# Fitting a Minibinder to a Pyridoxamine 5'-Phosphate Oxidase Family Protein

A phenylalanine on one of the target's helices lies in a patch of aromatic side chains, with charged residues around the edges. This is our site, on a pyridoxamine 5'-phosphate oxidase family protein from Actinomycetota, and our binder is a helical miniprotein of 65 residues. Every structure and binding effect here is predicted by computation, with no experimental measurement behind it.

The target sequence, which may be one domain of the protein: MVRTQANSEPTTERPDMEDYGVPSDLEGTLPWHWASERLVRNRNYWVVTADRSGRPHSMPVWGVWRPDVNDFWFSCSPKSRKARNVAQNPAYVVTVDDTVECVSVEGRARIVDVDTEATDLDDVVSSYLSKYWEDPTEHAEMEAFLRSHTVIAVTPERAFGVIERADEFSERATRWSW

The starting binder: SDAEVNYRMLLRMVEDGDERAVYEHIFFLINNFGLDEGEDFEEARQIREVIAEILRELPAHRRRQ

Structure prediction before any mutation:
């Protein structure tokens, strides 16, 4: 029996933003659960991929952040450019759509192996269905759709949190690393 | 088929009057199949046709000033 181990809770640190008044100490940093909550509840994510030469591609997607693991999963057609690009360059960025309470995650993407990752895939498919389709009578057909498509998982390496409000911008700016 | 499943779902949302759900699902399809990137494989072409048909069913399409 194979079980996916959770990625560790990240190390909290400061971004290199001294010119904007961000302290070097960790007093006032955002706790990881602040970012994790936003990643969970967000519905439309901006994602950035890069081709082999590093040319960026940005697109909104639906997806699931797993707070007990710290990773992001989403679906696309196996014939799509997204599926082809992951094989060539796994570099990936995921951001929430809120530009005031900002969270961005940089990491590496992989195509999910439906046989060796079946338990994790089952959990993600269930979360995805309940998140995006309120009518449970549609779940059987959409489950078959999702399972016939490519699923991509993103493992985080760094994340950033910034609050664009005057009294919180400098004090709360936070970086997380895995 | 992907086209048949998504057409039925979208048509149900139209009949329910849930225009926000229709547009959100159309956006999901555009992204999932790479339609904004000009993907032209068979399933993408079929999905593009589904989207066009559903958009013709929406009241906003009929309310051109």
């Amino acid at each position: 029996m194979v079980r996916t181990q959770a990625n560790s809770e990240p190390t909290t640190e400061r971004p290199d933003m001294e010119d904007y008044g961000v302290p070097s100490d960790l007093e006032g940093t955002l706790p990881w659960h602040w970012a994790s909550e936003r990643l969970v509840r967000n519905r439309n994510y901006w994602v950035v991929t890069a081709d082999r030469s590093g040319r960026p591609h940005s697109m909104p997607v639906w997806g699931v952040w797993r707070p007990d693991v710290n990773d992001f999963w989403f679906s696309c057609s196996p014939k799509s450019r997204k599926a082809r690009n992951v094989a060539q360059n796994p570099a990936y960025v995921v951001t929430v759509d809120d530009t005031v309470e900002c969270v961005s995650v940089e990491g590496r993407a992989r195509i999910v192996d439906v046989d060796t990752e079946a338990t994790d895939l089952d959990d993600v498919v269930s979360s995805y269905l309940s998140k995006y389709w309120e009518d449970p009578t549609e779940h059987a057909e959409m489950e078959a759709f999702l399972r016939s498509h490519t699923v991509i998982a993103v493992t985080p390496e760094r994340a950033f949190g910034v609050i664009e409000r005057a009294d919180e911008f400098s004090e709360r700016a936070t970086r997380w690393s895995w | 088929s992907d086209a048949e499943v998504n057409y039925r779902m979208l048509l149900r949302m139209v009949e329910d009057g849930d225009e926000r759900a229709v547009y959100e699902h159309i956006f999901f399809l555009i992204n999932n199949f790479g339609l904004d990137e000009g993907e032209d494989f068979e399933e993408a072409r079929q999905i593009r046709e589904v989207i066009a048909e559903i958009l013709r069913e929406l009241p906003a399409h009929r309310r051109r000033q």

Each candidate makes one mutation in the template, meaning the best design so far, and is judged against it.

## The binder's loop and the target's basic edge

Would F41S hurt how this binder sticks to the target? Yes, it is predicted to hurt. In the template, F41 sits in a binder loop and rests against target K79. Serine is too small to cover a lysine's hydrocarbon stem as a ring can, which may explain the loss, but the candidate's placement is too uncertain to confirm that. We keep F41.

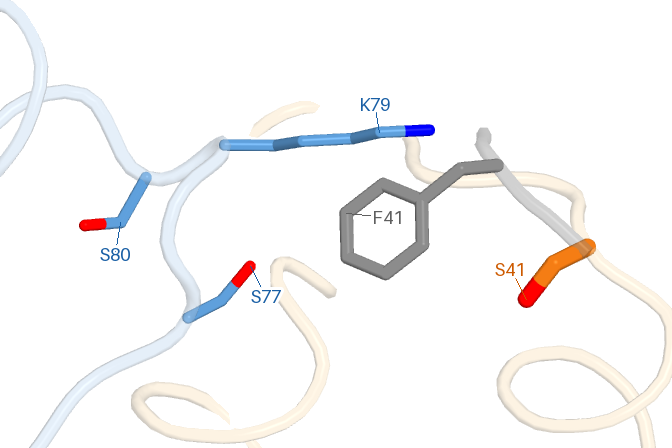
F41S beside target S77, K79 and S80, with the old side chain in gray, the new one in orange and the target's residues in blue. Only one of the repeated predictions is pictured each time, with dashes for its possible hydrogen bonds; some don't hold up in repeat predictions, and the text doesn't count them.

Should E37Y, in the same loop, be avoided? Not necessarily; its computed effect is neutral. Binder E37 lies against target H57 and R81, with a hydrogen bond to the first and a salt bridge to the second. Tyrosine instead leans on target H57 and M59 and hydrogen-bonds to the backbone of S58. This looks like an even trade, and the template stays.

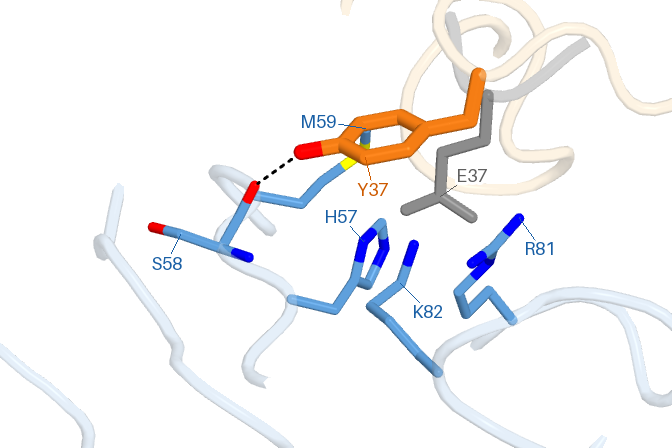
E37Y among target H57, S58, M59, R81 and K82.

True or false: the E37D candidate and the template bind about equally? True, according to the prediction. Aspartate, one carbon shorter, keeps the salt bridge to target R81 but gives up the packing and the hydrogen bond to target H57. Those contacts seem to add little. With nothing gained, E37 remains.

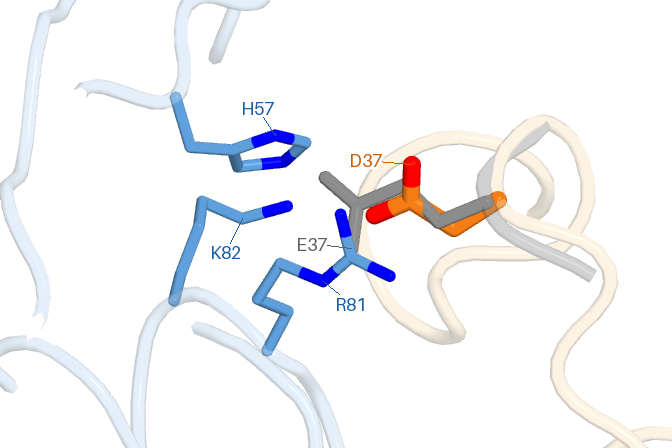
E37D with target H57, R81 and K82.

## The helices and the aromatic patch

Tighter or looser binding after F33Y? Neither, really, in the model. On the binder's second helix, either ring contacts target S77, F145 and H149. The new hydroxyl adds a hydrogen bond to H149, while binder N31 and N32 lose theirs to the target backbone at P60 and S75. Gain and losses may cancel, and we keep F33.

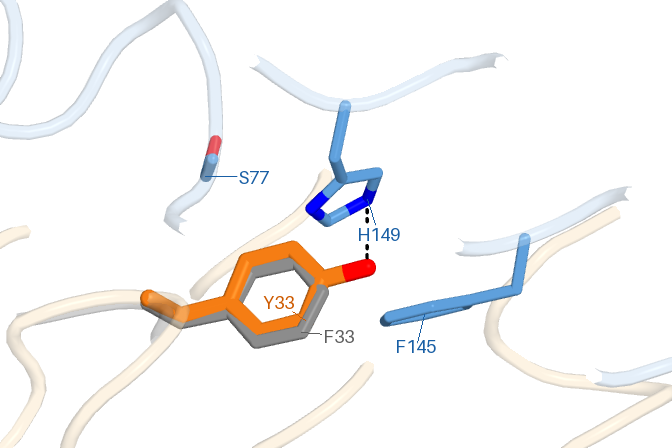
F33Y next to target S77, F145 and H149.

Is M13I favorable or unfavorable for binding? Neither; it is predicted to be neutral. M13, on the binder's first helix, only grazes target W133 and E138, and isoleucine grazes E138 alone. Exchanging hydrophobic side chains probably matters little where so little surface meets the target. M13 stays.

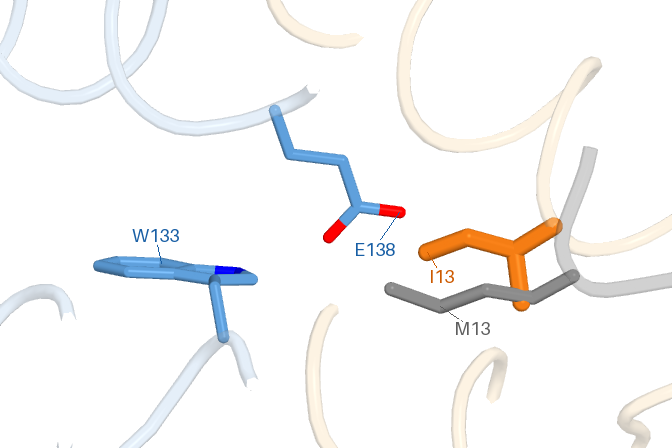
M13I near target W133 and E138.

Does F27W leave binding intact? Yes, predicted binding is essentially untouched. F27, on the binder's second helix, lies against target P60, a common pairing of an aromatic face with a proline ring. Tryptophan does the same and finds no further partner for its larger surface, so the template is unchanged.

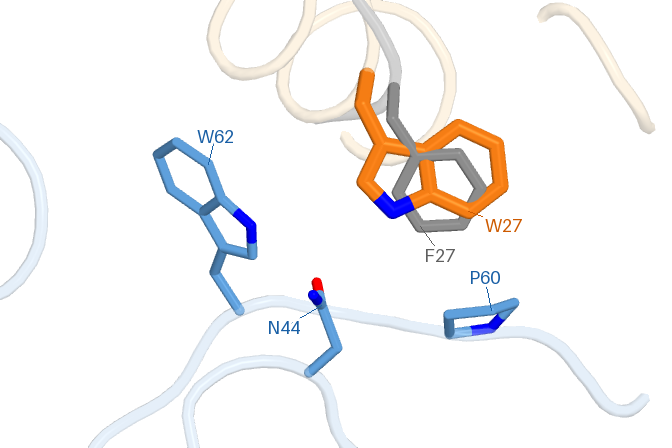
F27W with target N44, P60 and W62.

Would E24K hurt the binder's hold? No, the model suggests no real effect. Glutamate and lysine both rest on target W62 from this spot on the second helix, presumably through the hydrocarbon stem they share. Lysine also brings a positive charge close to target R43, at no evident cost. We retain E24.

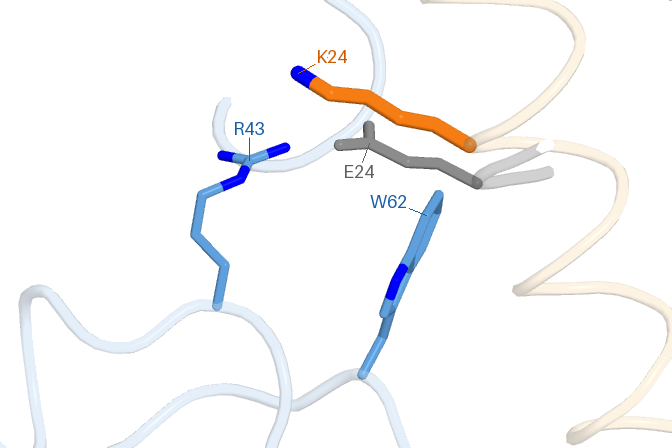
E24K beside target R43 and W62.

Should N32F be avoided? No, it boosts predicted binding by a large margin. N32, on the binder's second helix, touches target C76 and F145 and hydrogen-bonds to H149 and to the backbone of S75 and S77. Phenylalanine gives up those side-chain bonds but fits against target S75, C76, S77, F145 and H149. The bond between the binder's backbone and that of S77 survives, though binder F33 loses its contact with H149.

The likely lesson is that this recess rewards filling. An amide must shed water to make its hydrogen bonds, so their net value can be small, whereas burying a nonpolar ring usually pays. The N32F candidate becomes the template.

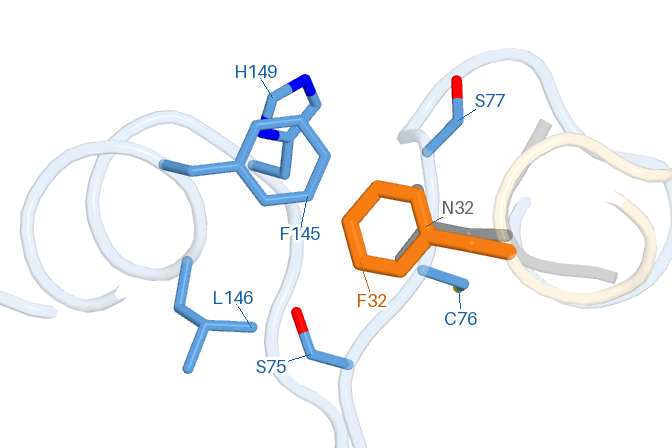
N32F among target S75, C76, S77, F145, L146 and H149.

## The flanks at target W62 and M59

True or false: the E24M candidate binds about as well as this template? True, the two are computed to be about equal. Binder E24 now only brushes target W62, while methionine settles against the ring. Methionine often suits aromatic neighbors, but the closer contact brings no clear benefit here, and it is not carried forward.

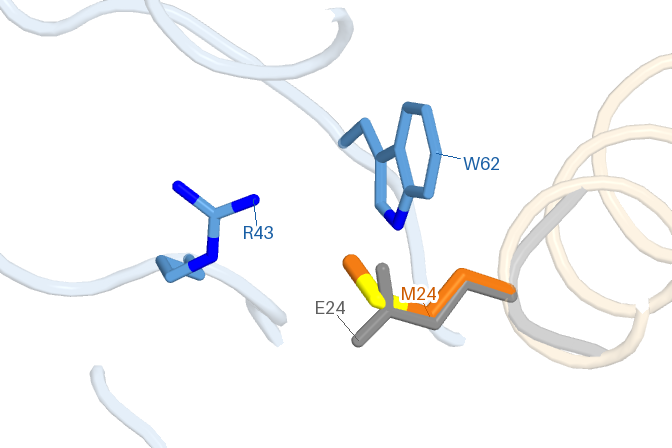
E24M with target R43 and W62.

Tighter or looser binding after E37K? Neither is expected. In this template, binder E37 makes only glancing contact with target M59 and R81. Lysine lies along M59 and hydrogen-bonds to the target backbone at S58, and binder E39 picks up contact with target S80. Even a reversal of charge is tolerated at this loop position, and the template stands.

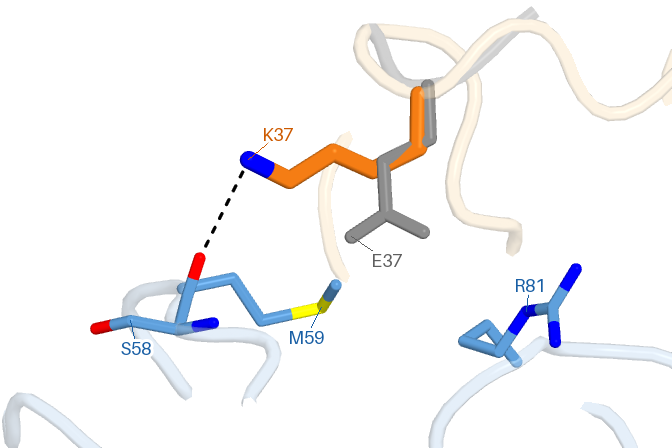
E37K near target S58, M59 and R81.

Is E37D favorable or unfavorable now that the binder carries F32? Neither; it again looks neutral in the prediction. Glutamate's light touch on target M59 and R81 becomes an equally light touch on H57 and R81. Together with tyrosine and lysine, this suggests that no particular contact from position 37 is essential. E37 stays.

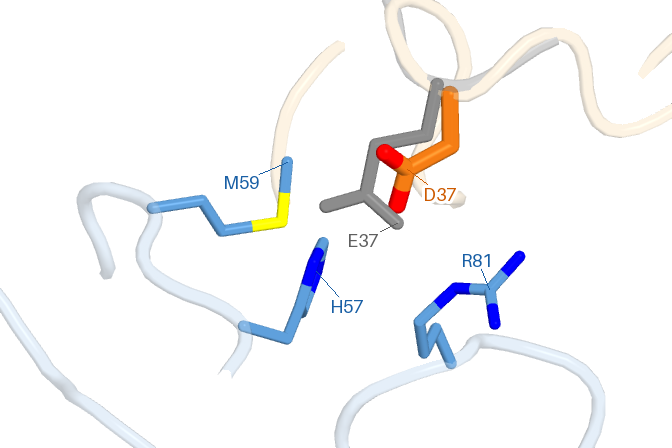
E37D beside target H57, M59 and R81.

## The first helix and the target's acidic stretch

Does D16R leave binding intact? Yes, and it is predicted to improve it. D16, on the binder's first helix, has no lasting contact with the target. Arginine reaches farther and forms salt bridges with target D135 and E138. Length and charge plausibly both help, since a short acid near an acidic surface gives way to a long base. D16R joins N32F in the template.

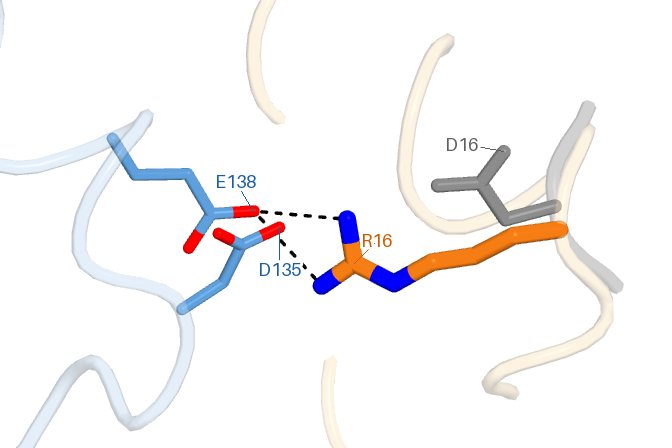
D16R with target D135 and E138.

Would R12E hurt how the binder sticks? Yes, binding is expected to weaken. Binder R12, about one helical turn from R16, forms a salt bridge with target E141, whereas glutamate finds no steady partner. The lost ion pair, perhaps along with repulsion between acids, is the probable cause. We keep R12.

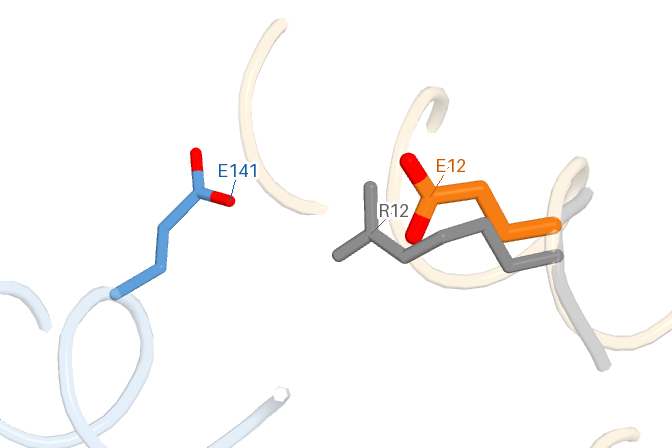
R12E near target E141.

## The second helix, from target F145 to R43

Should F32T be avoided? Yes, predicted binding drops sharply. Threonine keeps contact with target C76 and F145 and preserves the backbone bond to S77, but loses the ring's packing against S75, S77 and H149. New contacts from binder E24, F28 and F41, to target W62, M142 and S77 respectively, do not make up for it. Both small polar residues seen here, asparagine and threonine, fall far behind phenylalanine, which supports the idea that the recess needs nonpolar bulk. F32 stays.

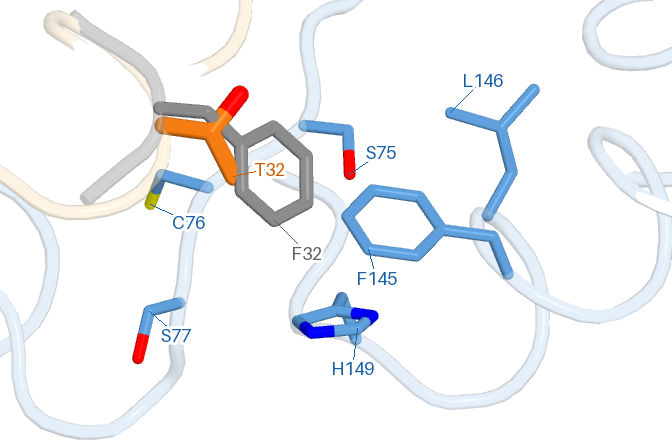
F32T among target S75, C76, S77, F145, L146 and H149.

True or false: the H25L candidate and the template bind about equally? False; the candidate is predicted to bind worse. Binder H25 hydrogen-bonds to target W133 and nestles against both W133 and M142. Leucine cannot make that bond and contacts target W62 instead. Binder F28 also loses its contact with W133, and binder E39 its hydrogen bond to the backbone of target R81. Histidine's flat, polar ring seems to suit this spot, though we cannot separate shape from hydrogen bonding. We keep H25.

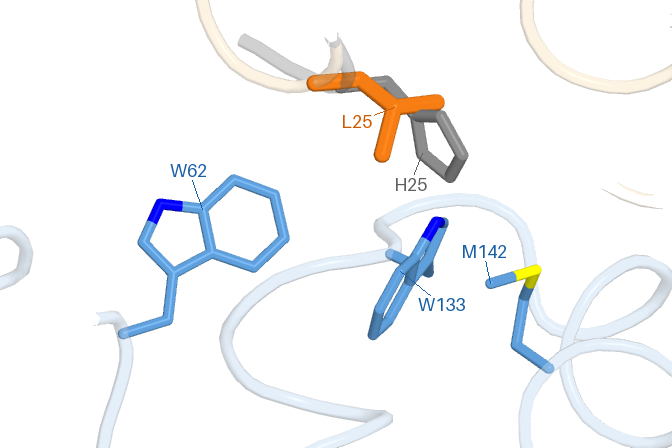
H25L with target W62, W133 and M142.

Tighter or looser binding after N31Q? Much the same, by computation. The longer amide shifts its contact from target P60 to V61, while binder E24 and F28 gain contacts with target W62 and M142. The hydrogen bond to target K82 comes from the binder's backbone and persists, which may be why the swap matters so little. N31 remains.

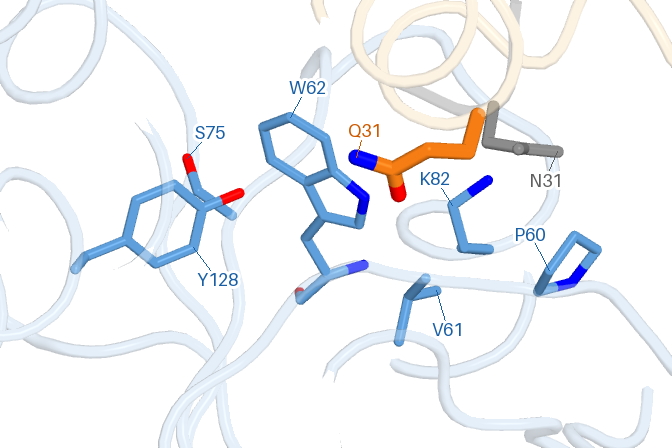
N31Q near target P60, V61 and K82.

Is E24R favorable or unfavorable? Neither; the modelled effect is neutral. In the current template, binder E24 forms a salt bridge with target R43, and arginine replaces it with two positive charges close together. The contacts do not explain why this goes unpunished, although lysine and methionine are also tolerated here. The template keeps E24.

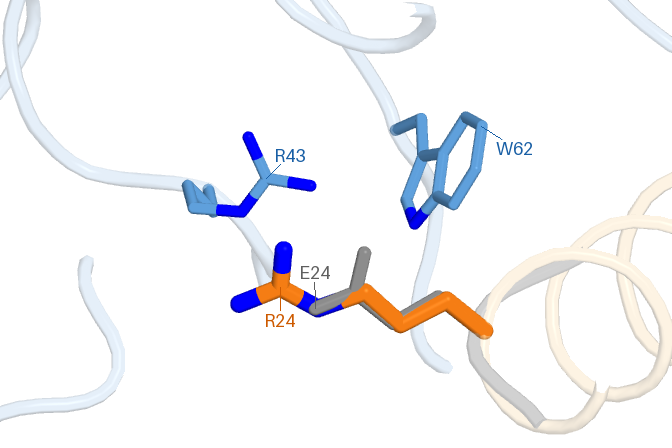
E24R beside target R43 and W62.

## The loop beside target M59

Does D36A leave binding intact? Yes, and the prediction is that it improves it. D36, in the binder's loop, has no stable target contact, and alanine merely skims target M59. Nearby, binder E37 now rests on M59 and binder F41 on target S77. Removing the charged side chain may let the loop settle closer, an indirect effect that we can only infer. D36A is carried forward.

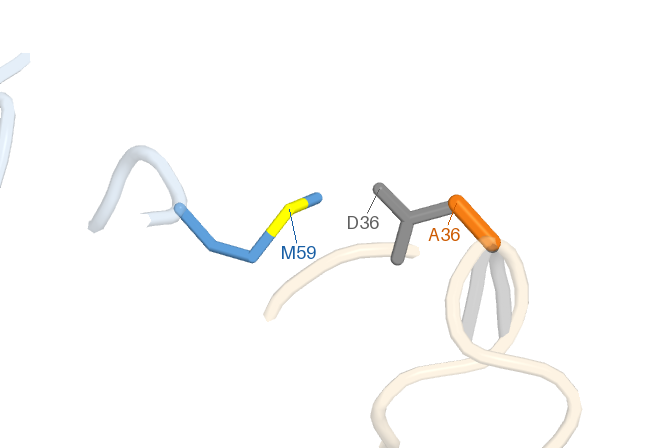
D36A next to target M59.

## The whole interface

The best design overall is D16R + N32F + D36A. It is predicted to bind far better than the start, and its interface is modelled with confidence.

Its sequence: SDAEVNYRMLLRMVERGDERAVYEHIFFLINFFGLAEGEDFEEARQIREVIAEILRELPAHRRRQ

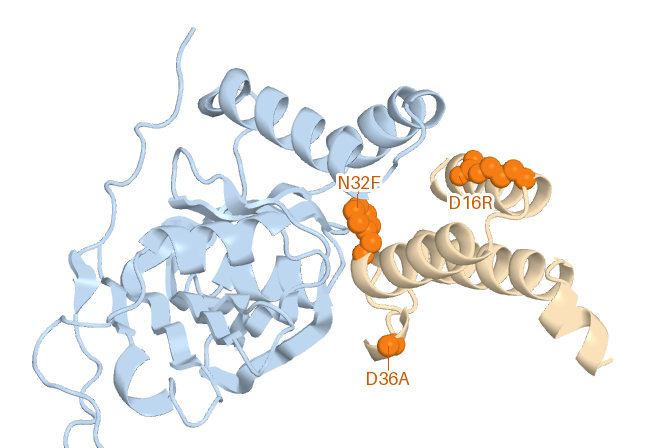
The final complex, with the target in pale blue, the binder in pale orange and the side chains of D16R + N32F + D36A as orange spheres.

So what does this target want from a binder? The predictions favor rings on the second helix, above all a large nonpolar one at binder position 32, between the target's S75 to S77 segment and its F145 and H149. They also favor histidine over leucine at binder position 25, against target W133 and M142. Binder F28 and F33 complete the aromatic face, although F28's role is inferred from its contacts alone.

Along the first helix, the predictions favor long, positive side chains at binder positions 12 and 16, facing target D135, E138 and E141. In the binder's loop, they favor phenylalanine at 41, against target S77 and K79, and a small, uncharged alanine at 36. Binder positions 13, 24, 27, 31, 33 and 37 accept the substitutions tried with little computed change. The choices to avoid, by these predictions, are small polar residues at binder positions 32 and 41, leucine at 25, and acids at 12, 16 and 36.